Refining a nanobody against a fungal TPR-like protein

The binder covered a largely helical surface of a TPR-like protein from Pleosporomycetidae. This surface was rich in asparagines, with scattered hydrophobic side chains and several positively charged lysines and arginines. Every structure and outcome described here was predicted by a model, and none was measured in an experiment.

Target sequence: MYQRALQGKEKAGVPEHSILKELNNLGILYKNLGRLNEAEKMYQRALQGYEKAWGPEHTSTLNTVNNLGLLYADLGRHNEAEKMYHRALNGFEKRLGYEHERCRRLRRVLAALERSL

Starting nanobody: QVQLVESGGGSVQAGGSLRLSCAASGSTFRINTYGWFRQAPGKEREGVAALDANDGSTYYADSVKGRFTVSLDNAKNTVYLQMNSLKPEDTALYYCAASDTFNDDYLPESFYRYWGQGTQVTVSA

The predicted pose of the binder on its target:
């Protein structure tokens, strides 16, 4: 149902923020269900759309990048997780400042990933 | 590795107030969103309030706006739900939940990875 509604919006040529949010939301849902490959597909489609529509450093783009990092960490794909986390961190540091709580938490996530290696 | 423990449930008469607490422990730096959910007998669990731990933004279901307030004490890793002007319809098992992902929609329960065991709130007519 949710996926079919999303596909219907795409067919109708509705290029809007709600479609990209639905893709990101599906990614989260699949990740929490343990359907990690499906989650990756959804996040990558959302990321591609956000980059094109809003640019590589828009908050929505960076949120999806961050979510991909979390997914890759769950998959054990640590190099890919680290790349995503660094991209998100660099973008949020520019937007919010180095000491912003979002950035401090992400640095702690990166440190935790390094310790698990 | 996040654990959530709710407290503060109980019985009150309509018009009364209760404050629920949710103490988070473990890798709490991973939590980006806290949510409060409730499940009334015979109904599906529904989101009532949420808080973004990064910037303090709050979100509410229409049924509780103006009556419920969510807040966070970062130092204690404890999130609160202040419930005022309670109605019999608010009777439910209330759950604290937490998410490690980033999303603009905060109330769907499918976005939350970590859950408490719930605390009962009963509101008498």
């Amino acid at each position: 149902m949710y996926q079919r509604a999303l596909q219907g919006k795409e067919k109708a040529g509705v290029p809007e923020h709600s479609i990209l949010k639905e893709l990101n939301n599906l990614g989260i849902l699949y990740k929490n269900l343990g359907r990690l490959n499906e989650a990756e597909k959804m996040y990558q489609r959302a990321l591609q759309g956000y980059e094109k529509a809003w640019g590589p450093e828009h908050t929505s783009t960076l949120n999806t990048v961050n979510n991909l990092g979390l997914l890759y960490a769950d998959l054990g794909r640590h190099n890919e997780a680290e790349k995503m986390y660094h991209r998100a961190l660099n973008g949020f540091e520019k937007r919010l400042g180095y000491e912003h709580e979002r950035c401090r938490r992400l640095r702690r996530v990166l440190a935790a990933l390094e310790r698990s290696l | 590795q996040v654990q959530l423990v709710e407290s503060g449930g109980g019985s009150v008469q309509a018009g009364g107030s209760l404050r629920l607490s949710c103490a988070a422990s473990g890798s709490t730096f991973r939590i980006n969103t806290y949510g409060w959910f409730r499940q009334a007998p015979g109904k599906e669990r529904e989101g009532v309030a949420a808080l973004d731990a990064n910037d303090g933004s709050t979100y509410y279901a229409d049924s509780v706006k103006g009556r419920f307030t969510v807040s966070l004490d970062n130092a204690k890793n404890t999130v609160y739900l202040q419930m005022n002007s309670l109605k019999p319809e608010d009777t439910a098992l209330y759950y604290c939940a937490a998410s490690d992902t980033f999303n603009d929609d905060y109330l769907p329960e499918s976005f939350y990875r970590y859950w408490g065991q719930g605390t009962q709130v009963t509101v008498s007519a």

Residues were numbered sequentially along each chain, without an antibody numbering scheme. In the binder's CDR1 loop, Phe29 lay against target Arg108, Val109 and Ala112, while the backbone hydrogen-bonded to target Arg105. In CDR2, Asn54 met target Arg102. CDR3 placed Phe102 among the target's asparagines, gathered Thr101, Asn103 and Phe111 around target Ile28, and formed salt bridges from Asp100 to target Lys31 and from Arg113 to target Asp74. Each round started from the best design so far, called the parent, and was judged against it.

Round 1 tested I31W in CDR1, and predicted affinity diminished versus the parent. Isoleucine and tryptophan made the same backbone hydrogen bond to target Arg105, so the bulky indole added no new contact. The contacts did not explain the decline, and Ile31 stayed.

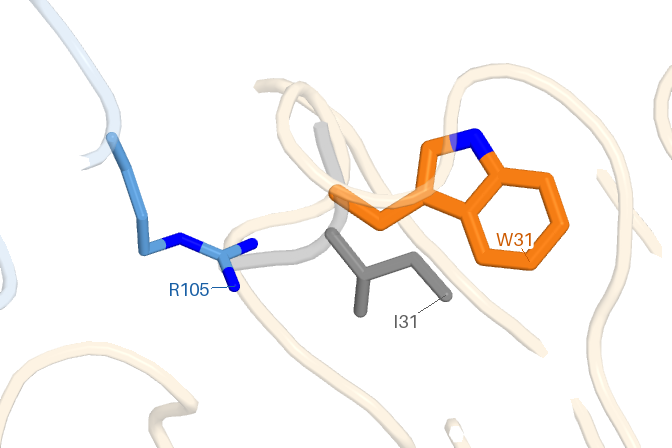
I31W is shown near target Arg105, with the old side chain gray, the new one orange and target residues blue. These views use one predicted model apiece and draw its polar contacts as dashes; the text counts only contacts that most of the models share.

In round 2 the binder was changed by F102L in CDR3, and what followed was enhanced predicted binding. Leucine kept the packing against target Asn63, Asn66 and Arg102 and the backbone bond to Asn67. It lacked the backbone bond to target Asn24 in this model but reached target Phe92. Elsewhere, binder Asp52 gained a salt bridge with target Arg102, binder Thr101 reached target Leu70, and binder Asn103 eased away from target Ile28. A smaller, branched hydrophobe probably fitted this site better than a flat ring. This design became the parent.

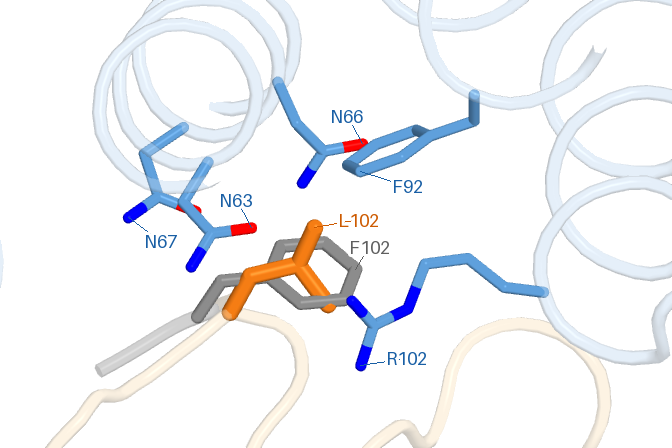
F102L is shown with target Asn63, Asn66, Asn67, Phe92 and Arg102.

In round 3, T28A in CDR1 was predicted to be unfavorable for binding. Thr28 had made a backbone hydrogen bond to target Arg105, whereas alanine only grazed that residue. Since alanine has the same backbone atoms, the threonine side chain may have helped position the loop. Thr28 was kept.

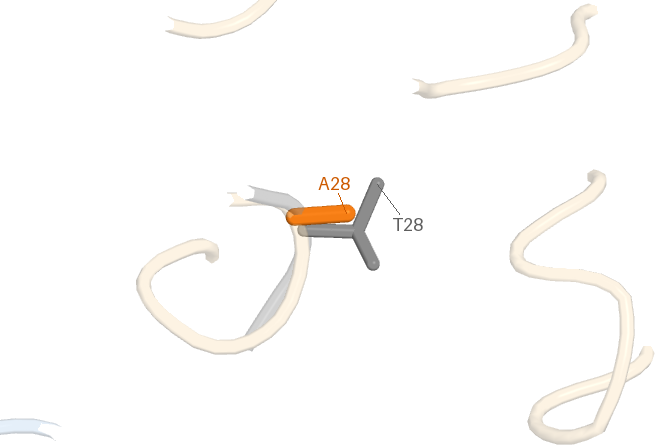
T28A is shown with no target residue near enough to draw.

Round 4 tried F111L in CDR3, a change computed to be affinity-neutral. Both side chains rested against target Asn25 and Ile28. A backbone bond to target Asn32 disappeared, while binder Asp104 gained hydrogen bonds to target Ser60 and Asn63, and binder Asp105 settled against target Lys21. The gains and the loss may have cancelled, and the parent was unchanged.

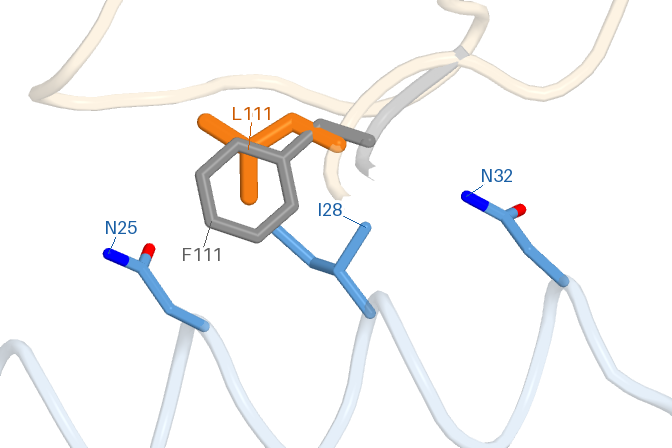
F111L is shown with target Asn25, Ile28 and Asn32.

Round 5 combined F29E in CDR1 with L102H and D104H in CDR3, and predicted affinity fell far below the parent's. Glu29 put a charge beside hydrophobic target Val109 and lost target Ala112. His102 hydrogen-bonded to target Asn63 but gave up target Asn66, Phe92 and Arg102. His104 engaged target Lys21 and Asn24, where aspartate had made only glancing contacts. Target Asp74 gained a salt bridge with binder Arg30, but like charges also came close and binder Asp52 lost its salt bridge. Lost hydrophobic packing was a plausible cause, although no single substitution could be blamed. All were discarded.

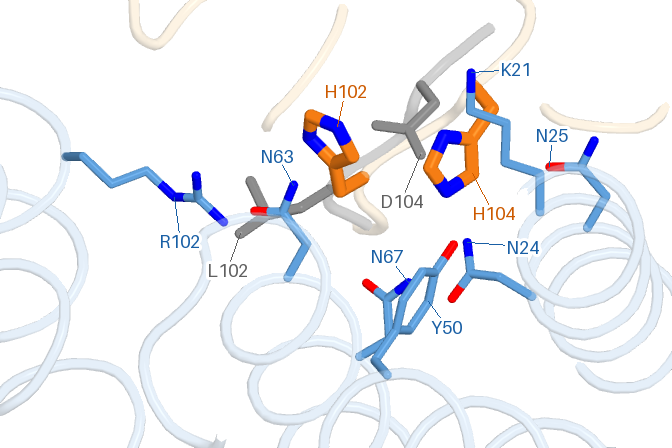
L102H and D104H are shown with target Lys21, Asn24, Asn25, Tyr50, Asn63, Asn67 and Arg102.

In round 6, CDR3 was changed by T101S, N103S and D105S, and modelled binding was enhanced. Ser101 still touched target Ile28 but released target Asn67 and Leu70. Ser103 hydrogen-bonded to target Asn25, where asparagine had merely brushed Ile28. Ser105 gave up a salt bridge with target Lys21. Binder Asn54, Ser110 and Arg113 gained contacts with target Arg105, Leu29 and Asn32, respectively, while binder Phe111 lost target Asn25. Smaller side chains may have let the loop settle better, but the credit belonged to the set, which was carried forward.

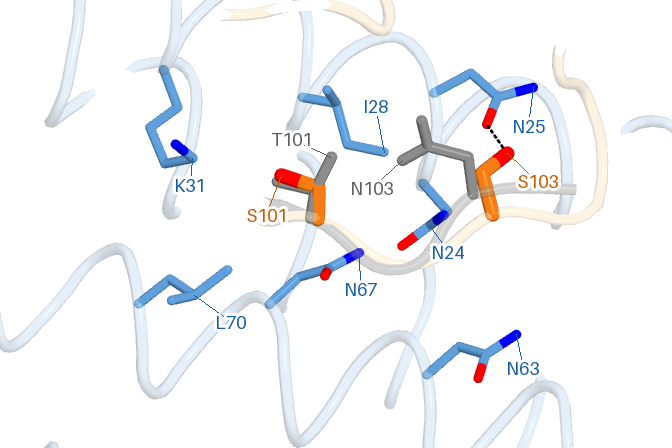
T101S and N103S are shown with target Asn24, Asn25, Ile28, Lys31, Asn63, Asn67 and Leu70.

Round 7 returned to F111L, which was now favorable for predicted binding. In this parent Phe111 lay against target Ile28 alone. Leucine held that contact and recovered target Asn25, and binder Asp104 gained a hydrogen bond to target Ser60. The serines had apparently created an opening for leucine, illustrating how a substitution's value can depend on the rest of its loop. Leu111 joined the parent.

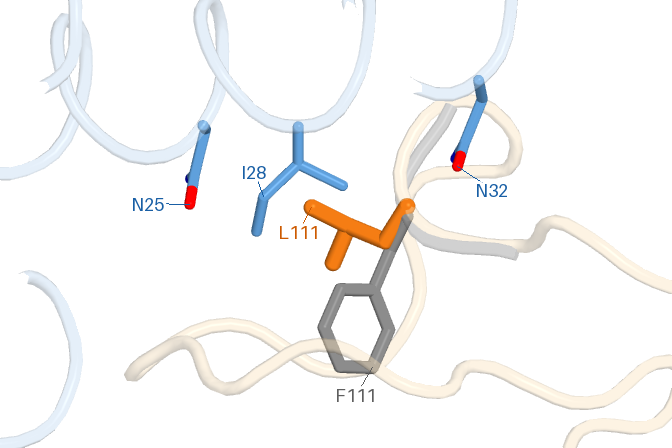
F111L is shown beside target Asn25, Ile28 and Asn32.

The round 8 variant, R30L in CDR1, was affinity-neutral in the prediction. Arginine had only skimmed target Val109 and Ala112, and leucine skimmed Val109 alone. The position seemed too peripheral for a hydrophobe to help, and Arg30 remained.

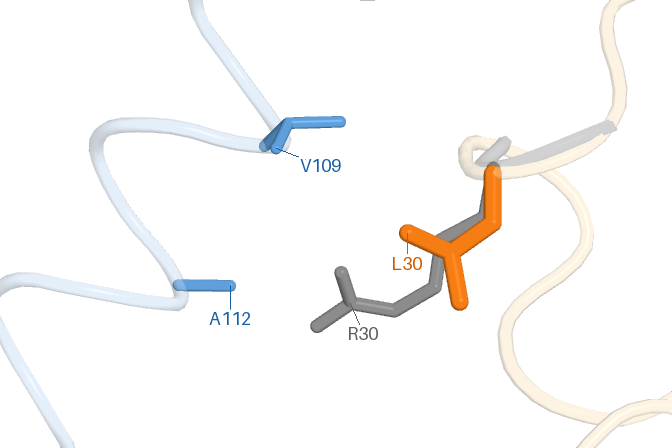
R30L is shown with target Val109 and Ala112.

Round 9 tested S110D in CDR3, and the parent's predicted affinity was retained. Both residues leaned on target Leu29 and bonded to target Asn32 through the backbone, so the added charge found no evident partner. The substitution was not adopted.

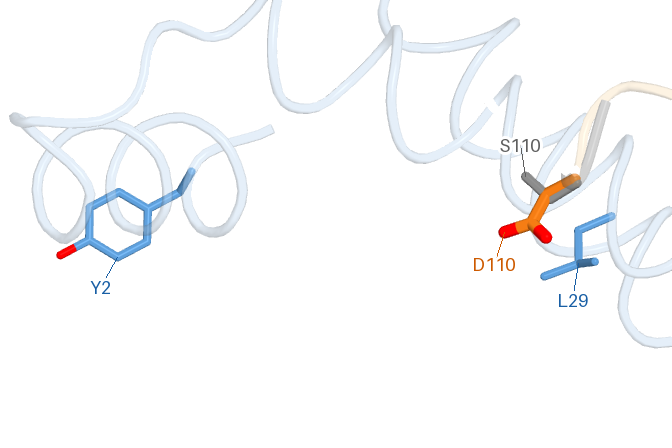
S110D is shown with target Tyr2 and Leu29.

In round 10 the binder was changed by S103D in CDR3, and predicted binding was impaired. Aspartate traded serine's hydrogen bond to target Asn25 for one to Asn24, along with packing against Ile28. Binder Ser105 and Leu111 also lost target Asn25, and binder Asp104 lost target Lys21. New contacts with target Leu70 and Asn32 apparently could not make up for the disrupted network around Asn25. Ser103 stayed.

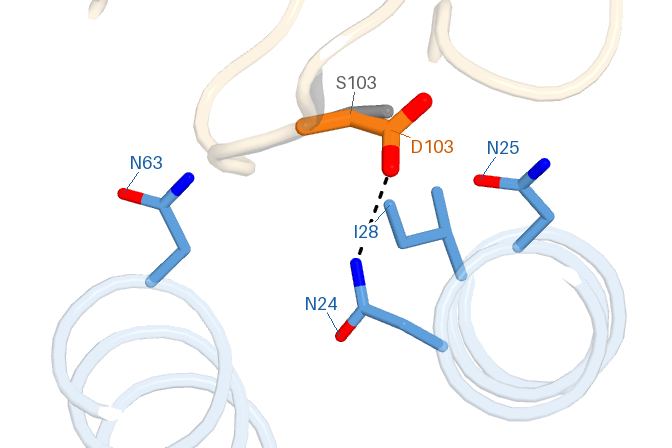
S103D is shown with target Asn24, Asn25, Ile28 and Asn63.

In round 11, S103Y was strongly unfavorable for modelled binding. Tyrosine lay against target Ile28, but the hydrogen bonds from binder positions 103 and 105 to target Asn25 vanished. So did binder Asp104's bond to target Ser60 and binder Arg113's contact with target Asn32. Together with the aspartate result, this suggested that anything much larger than serine unsettled the loop here. The parent stood.

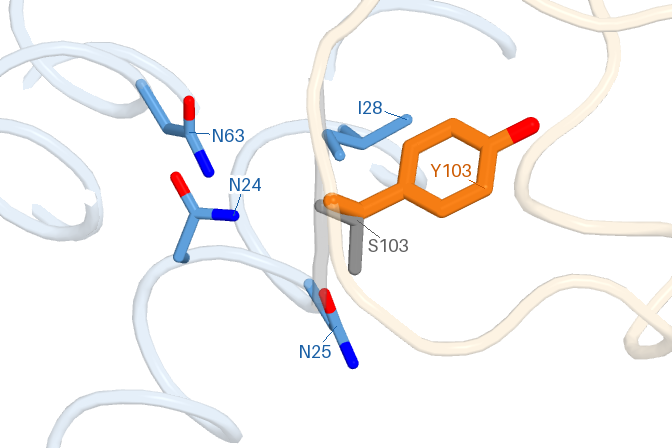
S103Y is shown with target Asn24, Asn25, Ile28 and Asn63.

Round 12 tried T33S in CDR1, a variant predicted to be affinity-neutral. Neither residue made a lasting contact with the target, which probably explained why removing a methyl group mattered little. Thr33 was kept.

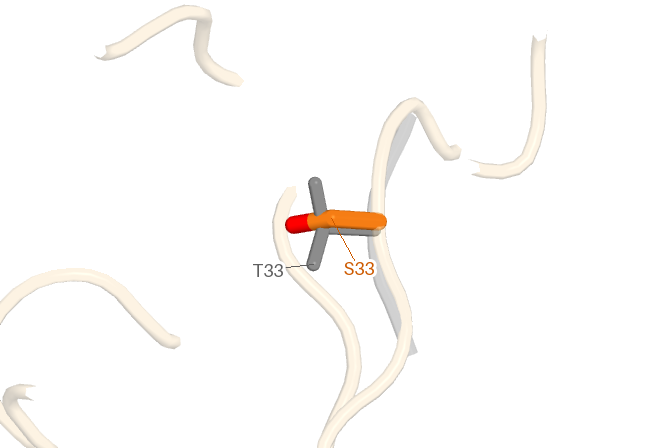
T33S is shown with no target residue within drawing range.

Round 13 combined F29Q and R30K in CDR1 with S105P in CDR3, and computed affinity diminished greatly. Gln29 only brushed the patch around target Arg108 and Val109 that phenylalanine had covered, and Lys30 lost arginine's faint contacts. Pro105, with neither a hydroxyl nor a backbone NH, lost the bond to target Asn25, and binder Asp104 lost target Ser60. Either loop could have caused the decline, and the set was rejected.

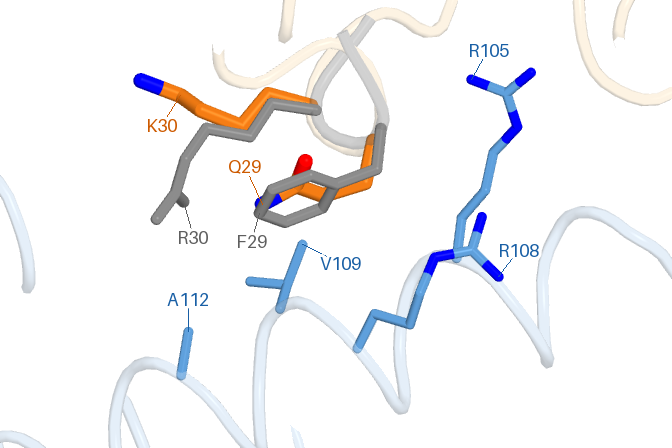
F29Q and R30K are shown with target Arg105, Arg108, Val109 and Ala112.

In round 14 the binder was changed by F29Y and N32Q in CDR1 and N54D in CDR2, with no net effect on predicted binding. Tyr29 preserved the ring's contacts with target Arg108, Val109 and Ala112. Binder Gln32 lay against target Arg105, where asparagine had grazed target Arg102, and Asp54 added salt bridges to both arginines. However, binder Thr28 lost its backbone bond to target Arg105. That loss, or the cost of stripping water from the charges, may have offset the gains. The parent was retained.

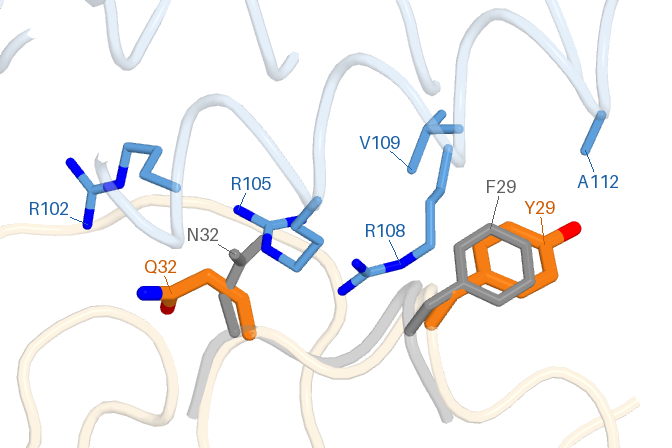
F29Y and N32Q are shown with target Arg102, Arg105, Arg108, Val109 and Ala112.

In round 15, S101V in CDR3 was unfavorable for predicted binding. Valine kept target Ile28 and added target Asn67 and Leu70, much as the similarly branched threonine had done, while binder Arg113 lost target Asn32. Branching here may have held the loop in a poorer position despite the extra packing. Ser101 stayed.

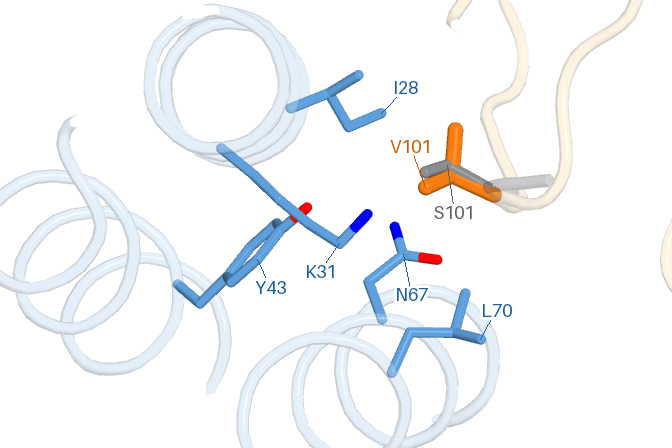
S101V is shown with target Ile28, Lys31, Tyr43, Asn67 and Leu70.

The best design was therefore that of round 7, carrying T101S, F102L, N103S, D105S and F111L, all in CDR3. Its predicted binding was far better than the starting nanobody's, and its interface was modelled with confidence.

Final nanobody: QVQLVESGGGSVQAGGSLRLSCAASGSTFRINTYGWFRQAPGKEREGVAALDANDGSTYYADSVKGRFTVSLDNAKNTVYLQMNSLKPEDTALYYCAASDSLSDSYLPESLYRYWGQGTQVTVSA

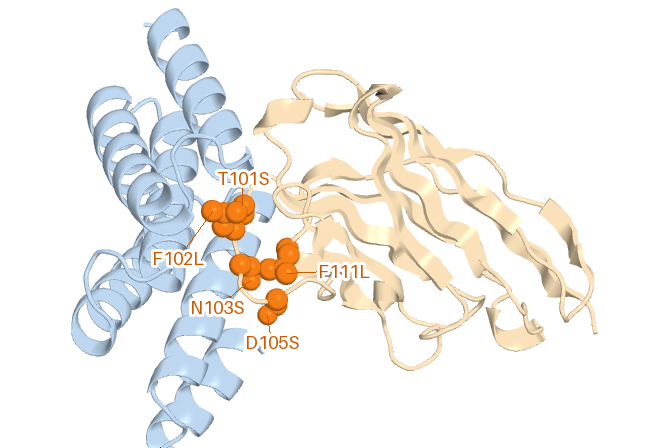
The final complex is shown with the target pale blue, the binder pale orange and the side chains that differ from the start as orange spheres.

For this target, the predictions favored leucine at binder position 102, reaching target Phe92, and at 111, against target Asn25 and Ile28 once the serines were present. They favored small polar residues at binder positions 101, 103 and 105, with the last two hydrogen-bonding to target Asn25. In CDR1 they favored Thr28, with its backbone bond to target Arg105, and probably an aromatic ring at 29, although that position was only varied in combination. The salt bridges from binder Asp100 and Arg113 persisted but were never tested, while binder positions 30, 33 and 110 tolerated the substitutions tried. The predictions argued against tryptophan at 31, valine at 101, aspartate or tyrosine at 103, and, more generally, new contacts gained at the expense of the hydrogen bonds to target Asn25.